The starting design is a nanobody set against a PaaI family thioesterase from a Thermoplasmata archaeon.

Target sequence: MTRPPAAPRPVAYRSPRDLARANRLGGFHQTVGFLIDAEQSGEGYCTVAGTVDQRHLNINGVVHGGVYATILDTAMGGAVVTTLGEGETTATTSLYVEFLRGAREDAVLRARGDVLRRGRHLAFAEGNLYDAEGHRLSQAHGTWYIWSAEEPPSSRRGAPTPASRRSGARSSRRS

Starting nanobody: EVQLVESGGGVVQPGGSLRLSCVASRITRPLDMMAWYRQTPGNQRDWLATILSGGDTAYADSVKGRFTVSRDNAKNTVYLQMNSLRPEDTALYYCRDIGYDYWGQGTLVTVSS

Predicted starting complex, target first:
Amino acid sequence: MTRPPAAPRPVAYRSPRDLARANRLGGFHQTVGFLIDAEQSGEGYCTVAGTVDQRHLNINGVVHGGVYATILDTAMGGAVVTTLGEGETTATTSLYVEFLRGAREDAVLRARGDVLRRGRHLAFAEGNLYDAEGHRLSQAHGTWYIWSAEEPPSSRRGAPTPASRRSGARSSRRS
Amino acid sequence: EVQLVESGGGVVQPGGSLRLSCVASRITRPLDMMAWYRQTPGNQRDWLATILSGGDTAYADSVKGRFTVSRDNAKNTVYLQMNSLRPEDTALYYCRDIGYDYWGQGTLVTVSS
Repeated sequence: MTRPPAAPRPVAYRSPRDLARANRLGGFHQTVGFLIDAEQSGEGYCTVAGTVDQRHLNINGVVHGGVYATILDTAMGGAVVTTLGEGETTATTSLYVEFLRGAREDAVLRARGDVLRRGRHLAFAEGNLYDAEGHRLSQAHGTWYIWSAEEPPSSRRGAPTPASRRSGARSSRRS
Repeated sequence: EVQLVESGGGVVQPGGSLRLSCVASRITRPLDMMAWYRQTPGNQRDWLATILSGGDTAYADSVKGRFTVSRDNAKNTVYLQMNSLRPEDTALYYCRDIGYDYWGQGTLVTVSS
């Protein structure tokens, strides 16, 4: 019996084009069908869009709250990814979602994630999700842990990140 | 912050046409979801049409086939072409950047014989 193939390494993105590759390569992005719009993403922000279909609905014919959370996590996490330096990666550590308005089949949805603050190992982001009529469907806030891609996040906390791979935003607070 | 300015409103006879413009300035990030609304006195603003940065559009049933939204990203401008105008189209027309919830001040359209 041969060994199973090694799991692929996490992909660290530093640009909207890197995020847009997930639209074609990522199984969960394809499964949910809400995709990154690279032309509407940049440093500190990320846009996710798609159209509601039967996969997204609960038994009452409205969009499941988990779909909103998935769209917002993608947009907010994508925004954080645009701030990463070479060798860095990230994972969601908290996500708080308010569900404000339902949506039905065929609704066109768009979310914008924005980084509020990027520290050395922690980023804060917000997200907003809208329908085509301009109703805010959901709002979110959350946190992301940031580390070097060569160390798993659960076992190697506290390893220093080289200062040259982070933005200078933290130094202004210490003065 | 983004500033939106509508123009092109005026007085027109029933069956006539007008083209509204919405020019955006003070832009720090690309515009995405841009929309047109209208409001009559004593009523809420009614959504009319939305256009995404990639050109996809959606329309309210009340204006489908008569109104066309378009955009020129190089000029940071969104347009509303209004054809076959009716007296019930008389309203103050607003442009909105949905994602950041910025509104223009409106341009008045009056359709009367």

Residues are numbered sequentially along each chain, not by an antibody scheme. Every structure and binding change described here is a computational prediction, not an experimental observation.

The binder covers several target strands and their neighboring loops. In CDR1, Arg29 and Asp32 form salt bridges with the target's Asp114 and Arg110, respectively. In CDR2, Leu52 rests on that same Arg110, while in CDR3, Tyr100 meets the target's Arg112. The binder's Tyr37, Trp47, Thr50 and Arg96 hydrogen bond to the backbone of a target loop, Ala132 to Gly134. This design begins as the current lead, against which each candidate is judged.

The first candidate, Ile98His in CDR3, ranks worse. Isoleucine packs against the target's Tyr130 and Gly134, whereas histidine only grazes the loop. The binder shifts, and its Arg29 loses the salt bridge to Asp114. A flat, polar ring seems a poor substitute for a branched hydrocarbon here.

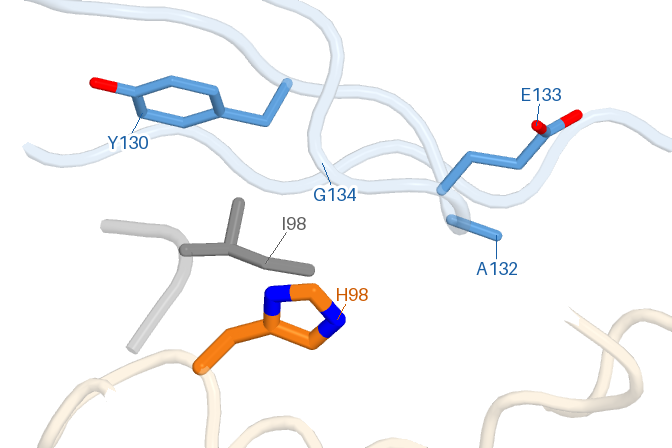
Ile98His beside target Tyr130 and Ala132 to Gly134, with the old side chain in gray, the new one in orange and target residues in blue. Throughout, dashed lines are the polar contacts of just the one model drawn; the discussion ignores those that don't recur across predictions.

Tyr100Phe, also in CDR3, is computed to be unfavorable. The ring still lies against the target's Arg112, but without the hydroxyl the hydrogen bond to it disappears. That bond probably matters in its own right.

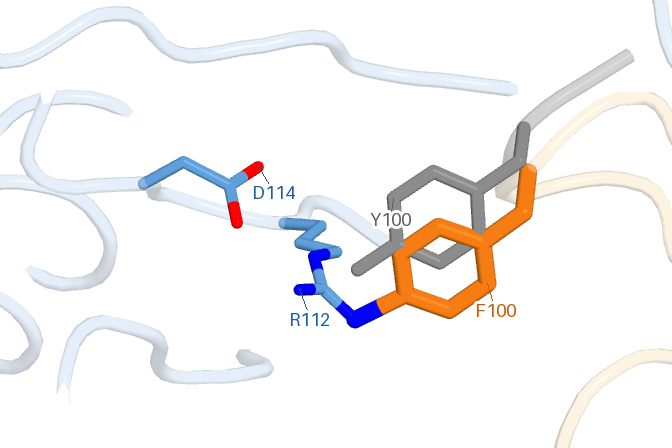
Tyr100Phe with target Arg112 and Asp114.

Ile98Gln is predicted to diminish binding. Glutamine gains a hydrogen bond to the backbone of the target's Ala132 but gives up Tyr130, and the binder's Arg29 again loses its salt bridge. The new polar contact apparently cannot repay these losses.

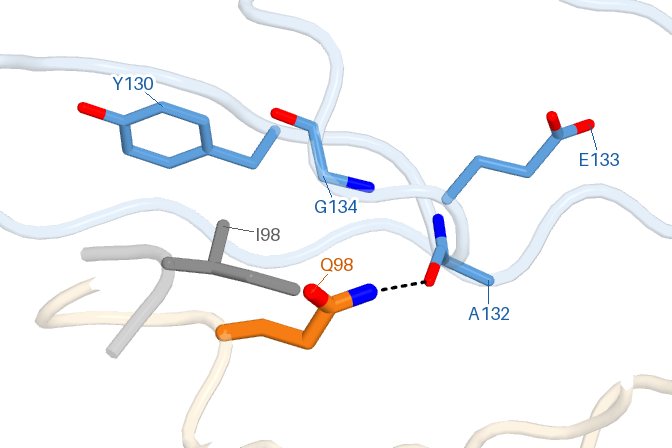
Ile98Gln with target Tyr130 and Ala132 to Gly134.

With Arg96Ser in CDR3, the candidate ranks far worse. Arginine packs against the target's Gly134 and hydrogen bonds to its backbone, which serine is probably too short to reach. The complex can no longer be modelled reliably, so the new contacts are unknown.

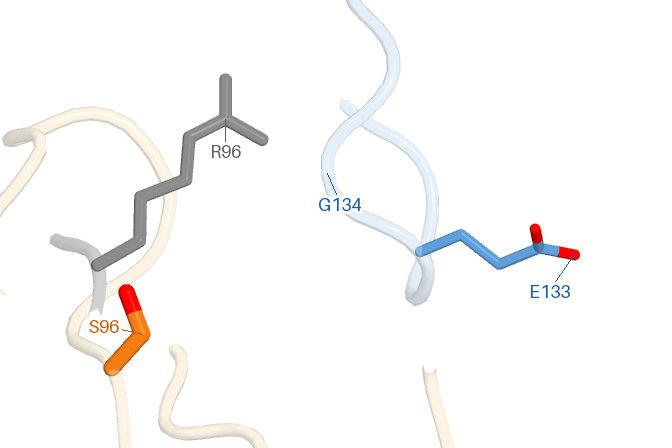
Arg96Ser with target Glu133 and Gly134.

Leu31Tyr in CDR1 is computed to be strongly unfavorable. Either side chain merely brushes the target's Gln40, so direct contacts explain little. The binder's Arg96 does lose its bond to Gly134, hinting at an indirect effect.

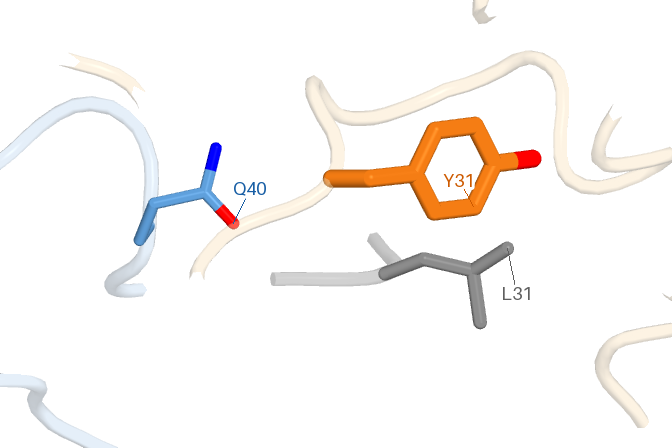
Leu31Tyr with target Gln40.

Leu52Trp in CDR2 is predicted to boost binding. Leucine packs only on the target's Arg110, while tryptophan also reaches Val108 and Ala132. Its broad ring plausibly buries these small nonpolar side chains while offering an aromatic face to the arginine. This candidate becomes the current lead.

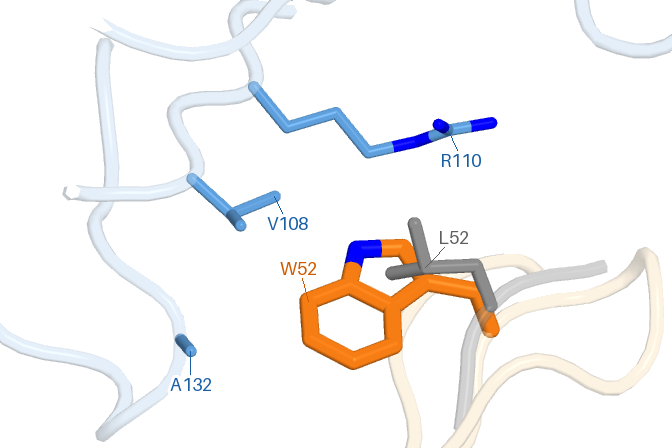
Leu52Trp with target Val108, Arg110 and Ala132.

On that background, Arg96Lys ranks worse. The positive charge remains, but the hydrogen bond to the target's Gly134 backbone goes, and lysine finds no lasting partner. Together with the serine result, this suggests a need for arginine's reach and guanidinium group.

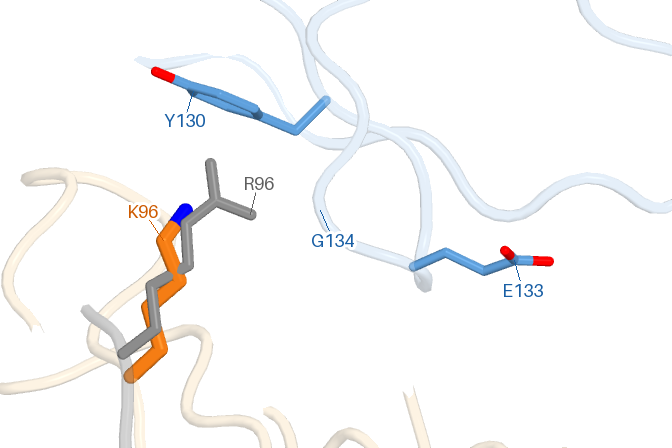
Arg96Lys with target Tyr130, Glu133 and Gly134.

Pro30Lys in CDR1 is computed to be favorable. In the current lead, proline makes only glancing contact with the target's Gln40 and Tyr45. Lysine hydrogen bonds to the backbone of Glu39, and its own backbone bonds to the target's Tyr45 and Arg112. Proline lacks an amide hydrogen and restricts the main chain, so removing it may help as much as adding lysine. The binder's Arg29 also no longer sits close to the like-charged Arg112. Lys30 joins Trp52 in the current lead.

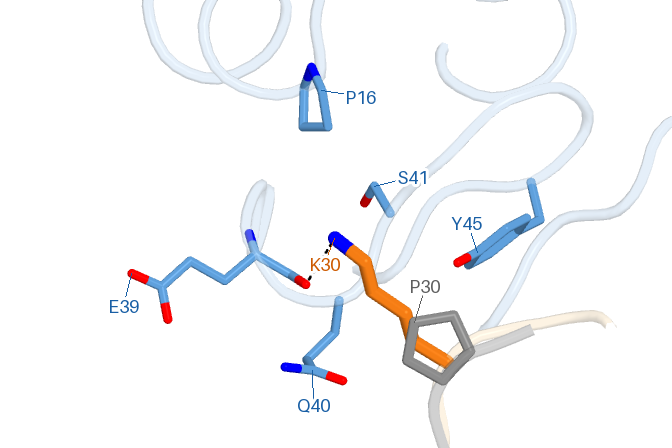
Pro30Lys with target Pro16, Glu39, Gln40, Ser41 and Tyr45.

The reversal Trp52Leu is predicted to diminish binding sharply. Packing on the target's Val108 and Ala132 vanishes, leaving only Arg110, and the binder's Lys30 loses its backbone bonds. Tryptophan may therefore also hold the binder where CDR1 can engage, and it stays.

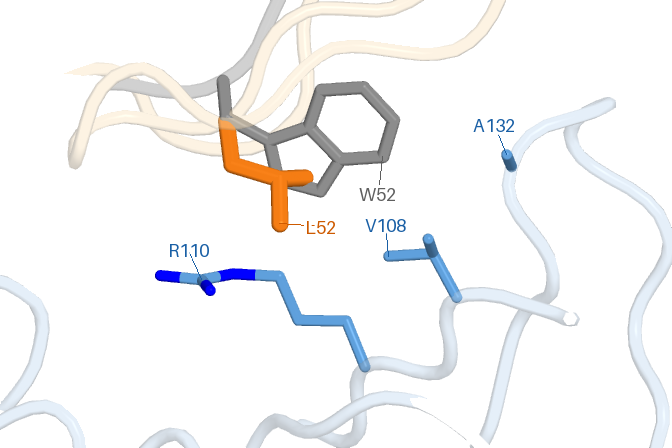
Trp52Leu with target Val108, Arg110 and Ala132.

Leu31Asn ranks far worse. Like leucine, asparagine hardly meets the target's Gln40, and the nearby binder residue Met33 loses contact with Ala132. Since both a larger and a more polar replacement fare badly, leucine may support the shape of CDR1, though the contacts cannot establish this.

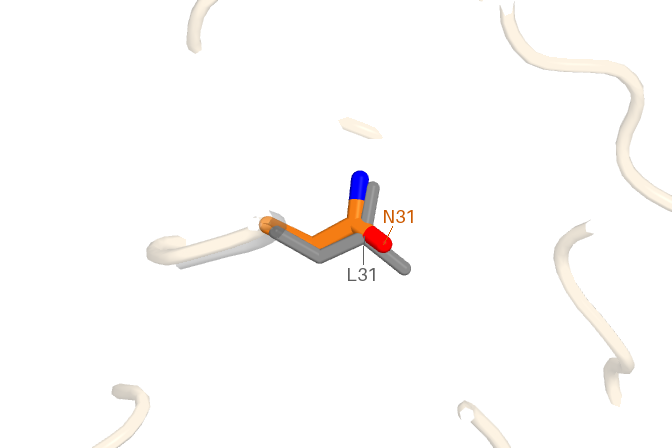
Leu31Asn, with no target residue near enough to be drawn.

Tyr100Arg is computed to be unfavorable. In the current lead, tyrosine packs against and hydrogen bonds to both Arg112 and Asp114 of the target. Arginine holds on to neither, and the binder's Lys30 loses its backbone bonds. Repulsion from Arg112 may outweigh any attraction to Asp114.

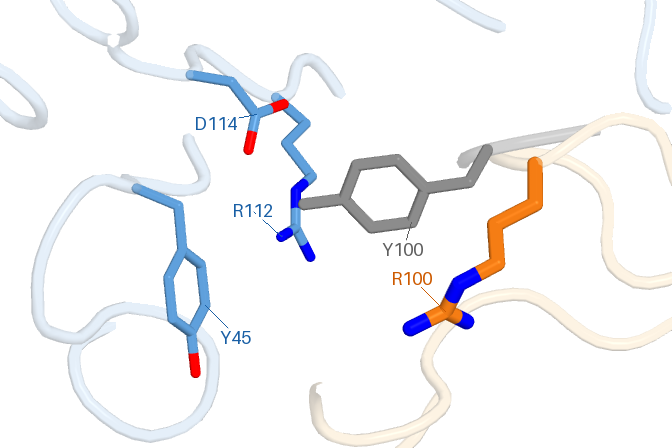
Tyr100Arg with target Tyr45, Arg112 and Asp114.

For Asp32Met in CDR1, the prediction is greatly diminished binding. Methionine keeps contact with the target's Gln40 and adds Thr47 and Arg112, but it cannot form aspartate's salt bridge with Arg110. The binder's Asp56 pairs with that arginine instead, while Arg29 and Lys30 lose contacts with the target's Tyr45. The original charge pair probably helps position the loop.

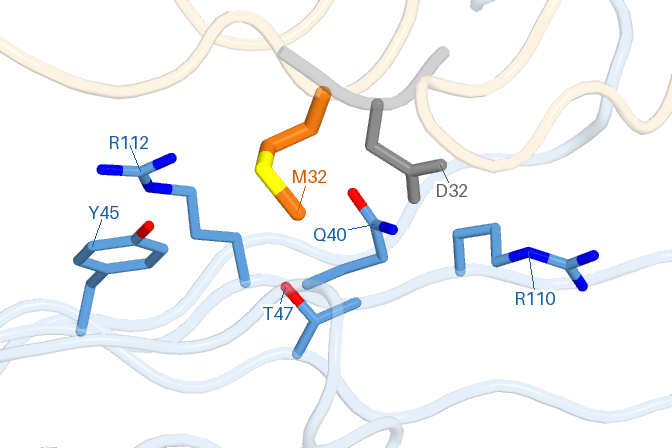
Asp32Met with target Gln40, Tyr45, Thr47, Arg110 and Arg112.

Tyr100His ranks worse. Histidine is aromatic and can hydrogen bond, yet it keeps none of tyrosine's contacts with the target's Arg112 and Asp114. Taken with phenylalanine and arginine, it suggests that this site prefers a ring with a hydroxyl at its far end.

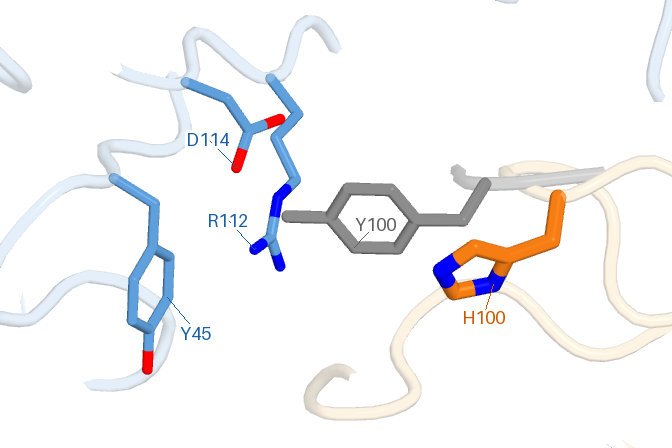
Tyr100His with target Tyr45, Arg112 and Asp114.

Gly99Leu in CDR3 is predicted to boost binding. Glycine only skims the target's Tyr130, whereas leucine packs against Arg110 and Arg112. Arginines have nonpolar stems, and leucine likely covers these, filling empty space with no contacts lost elsewhere. The mutation enters the current lead.

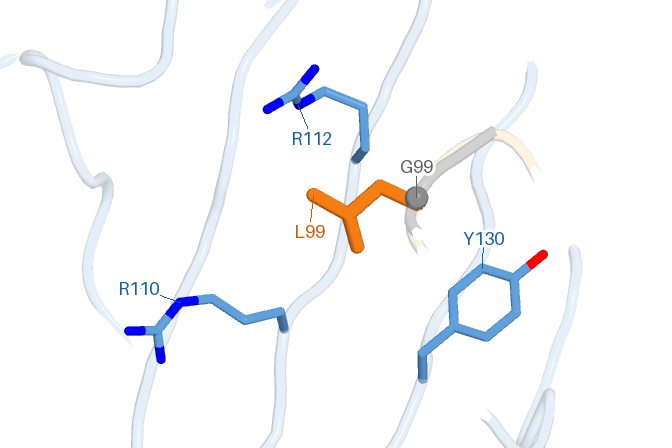
Gly99Leu with target Arg110, Arg112 and Tyr130.

Ile98Met is computed to be strongly unfavorable. Methionine retains the target's Gly134 but trades Tyr130 for Glu133. All three replacements here lose Tyr130, so isoleucine's branched shape probably matters beyond its hydrophobicity.

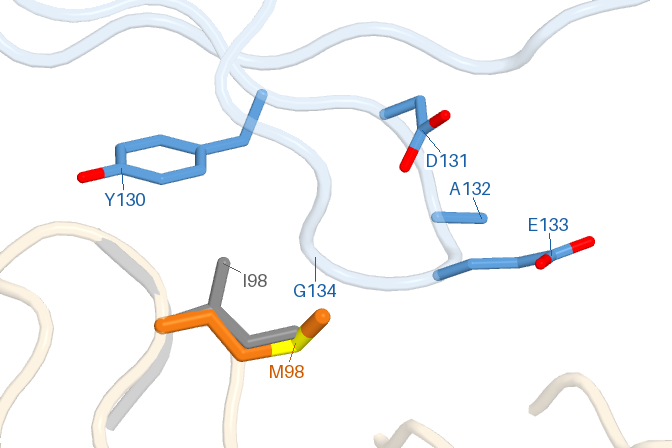
Ile98Met with target Tyr130, Asp131, Ala132, Glu133 and Gly134.

The best design overall carries Pro30Lys, Leu52Trp and Gly99Leu. It ranks far better than the start, and its interface is predicted with confidence.

Final nanobody: EVQLVESGGGVVQPGGSLRLSCVASRITRKLDMMAWYRQTPGNQRDWLATIWSGGDTAYADSVKGRFTVSRDNAKNTVYLQMNSLRPEDTALYYCRDILYDYWGQGTLVTVSS

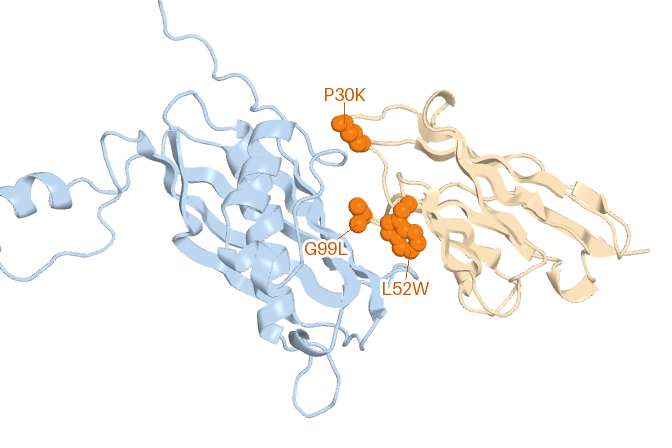
The whole final complex, with the target in pale blue, the binder in pale orange and side chains that differ from the start as orange spheres.

For this target, the predictions favor covering the exposed strand arginines while keeping their polar partners. On the binder, that means a broad aromatic at position 52 spanning the target's Val108, Arg110 and Ala132, leucine at 99 against Arg110 and Arg112, aspartate at 32 paired with Arg110, and tyrosine at 100 bonded to Arg112 and Asp114. At the edges of the site, they favor lysine over proline at 30, arginine at 96 to reach the target's Gly134 backbone, and isoleucine at 98 against Tyr130.

They disfavor trading the position 32 salt bridge for packing, shrinking Trp52, and replacing Leu31 merely because it makes little contact. Even look-alike substitutions at 96, 98 and 100 are predicted to diminish binding, so matching charge or hydrophobicity appears insufficient without the same shape and hydrogen bonding.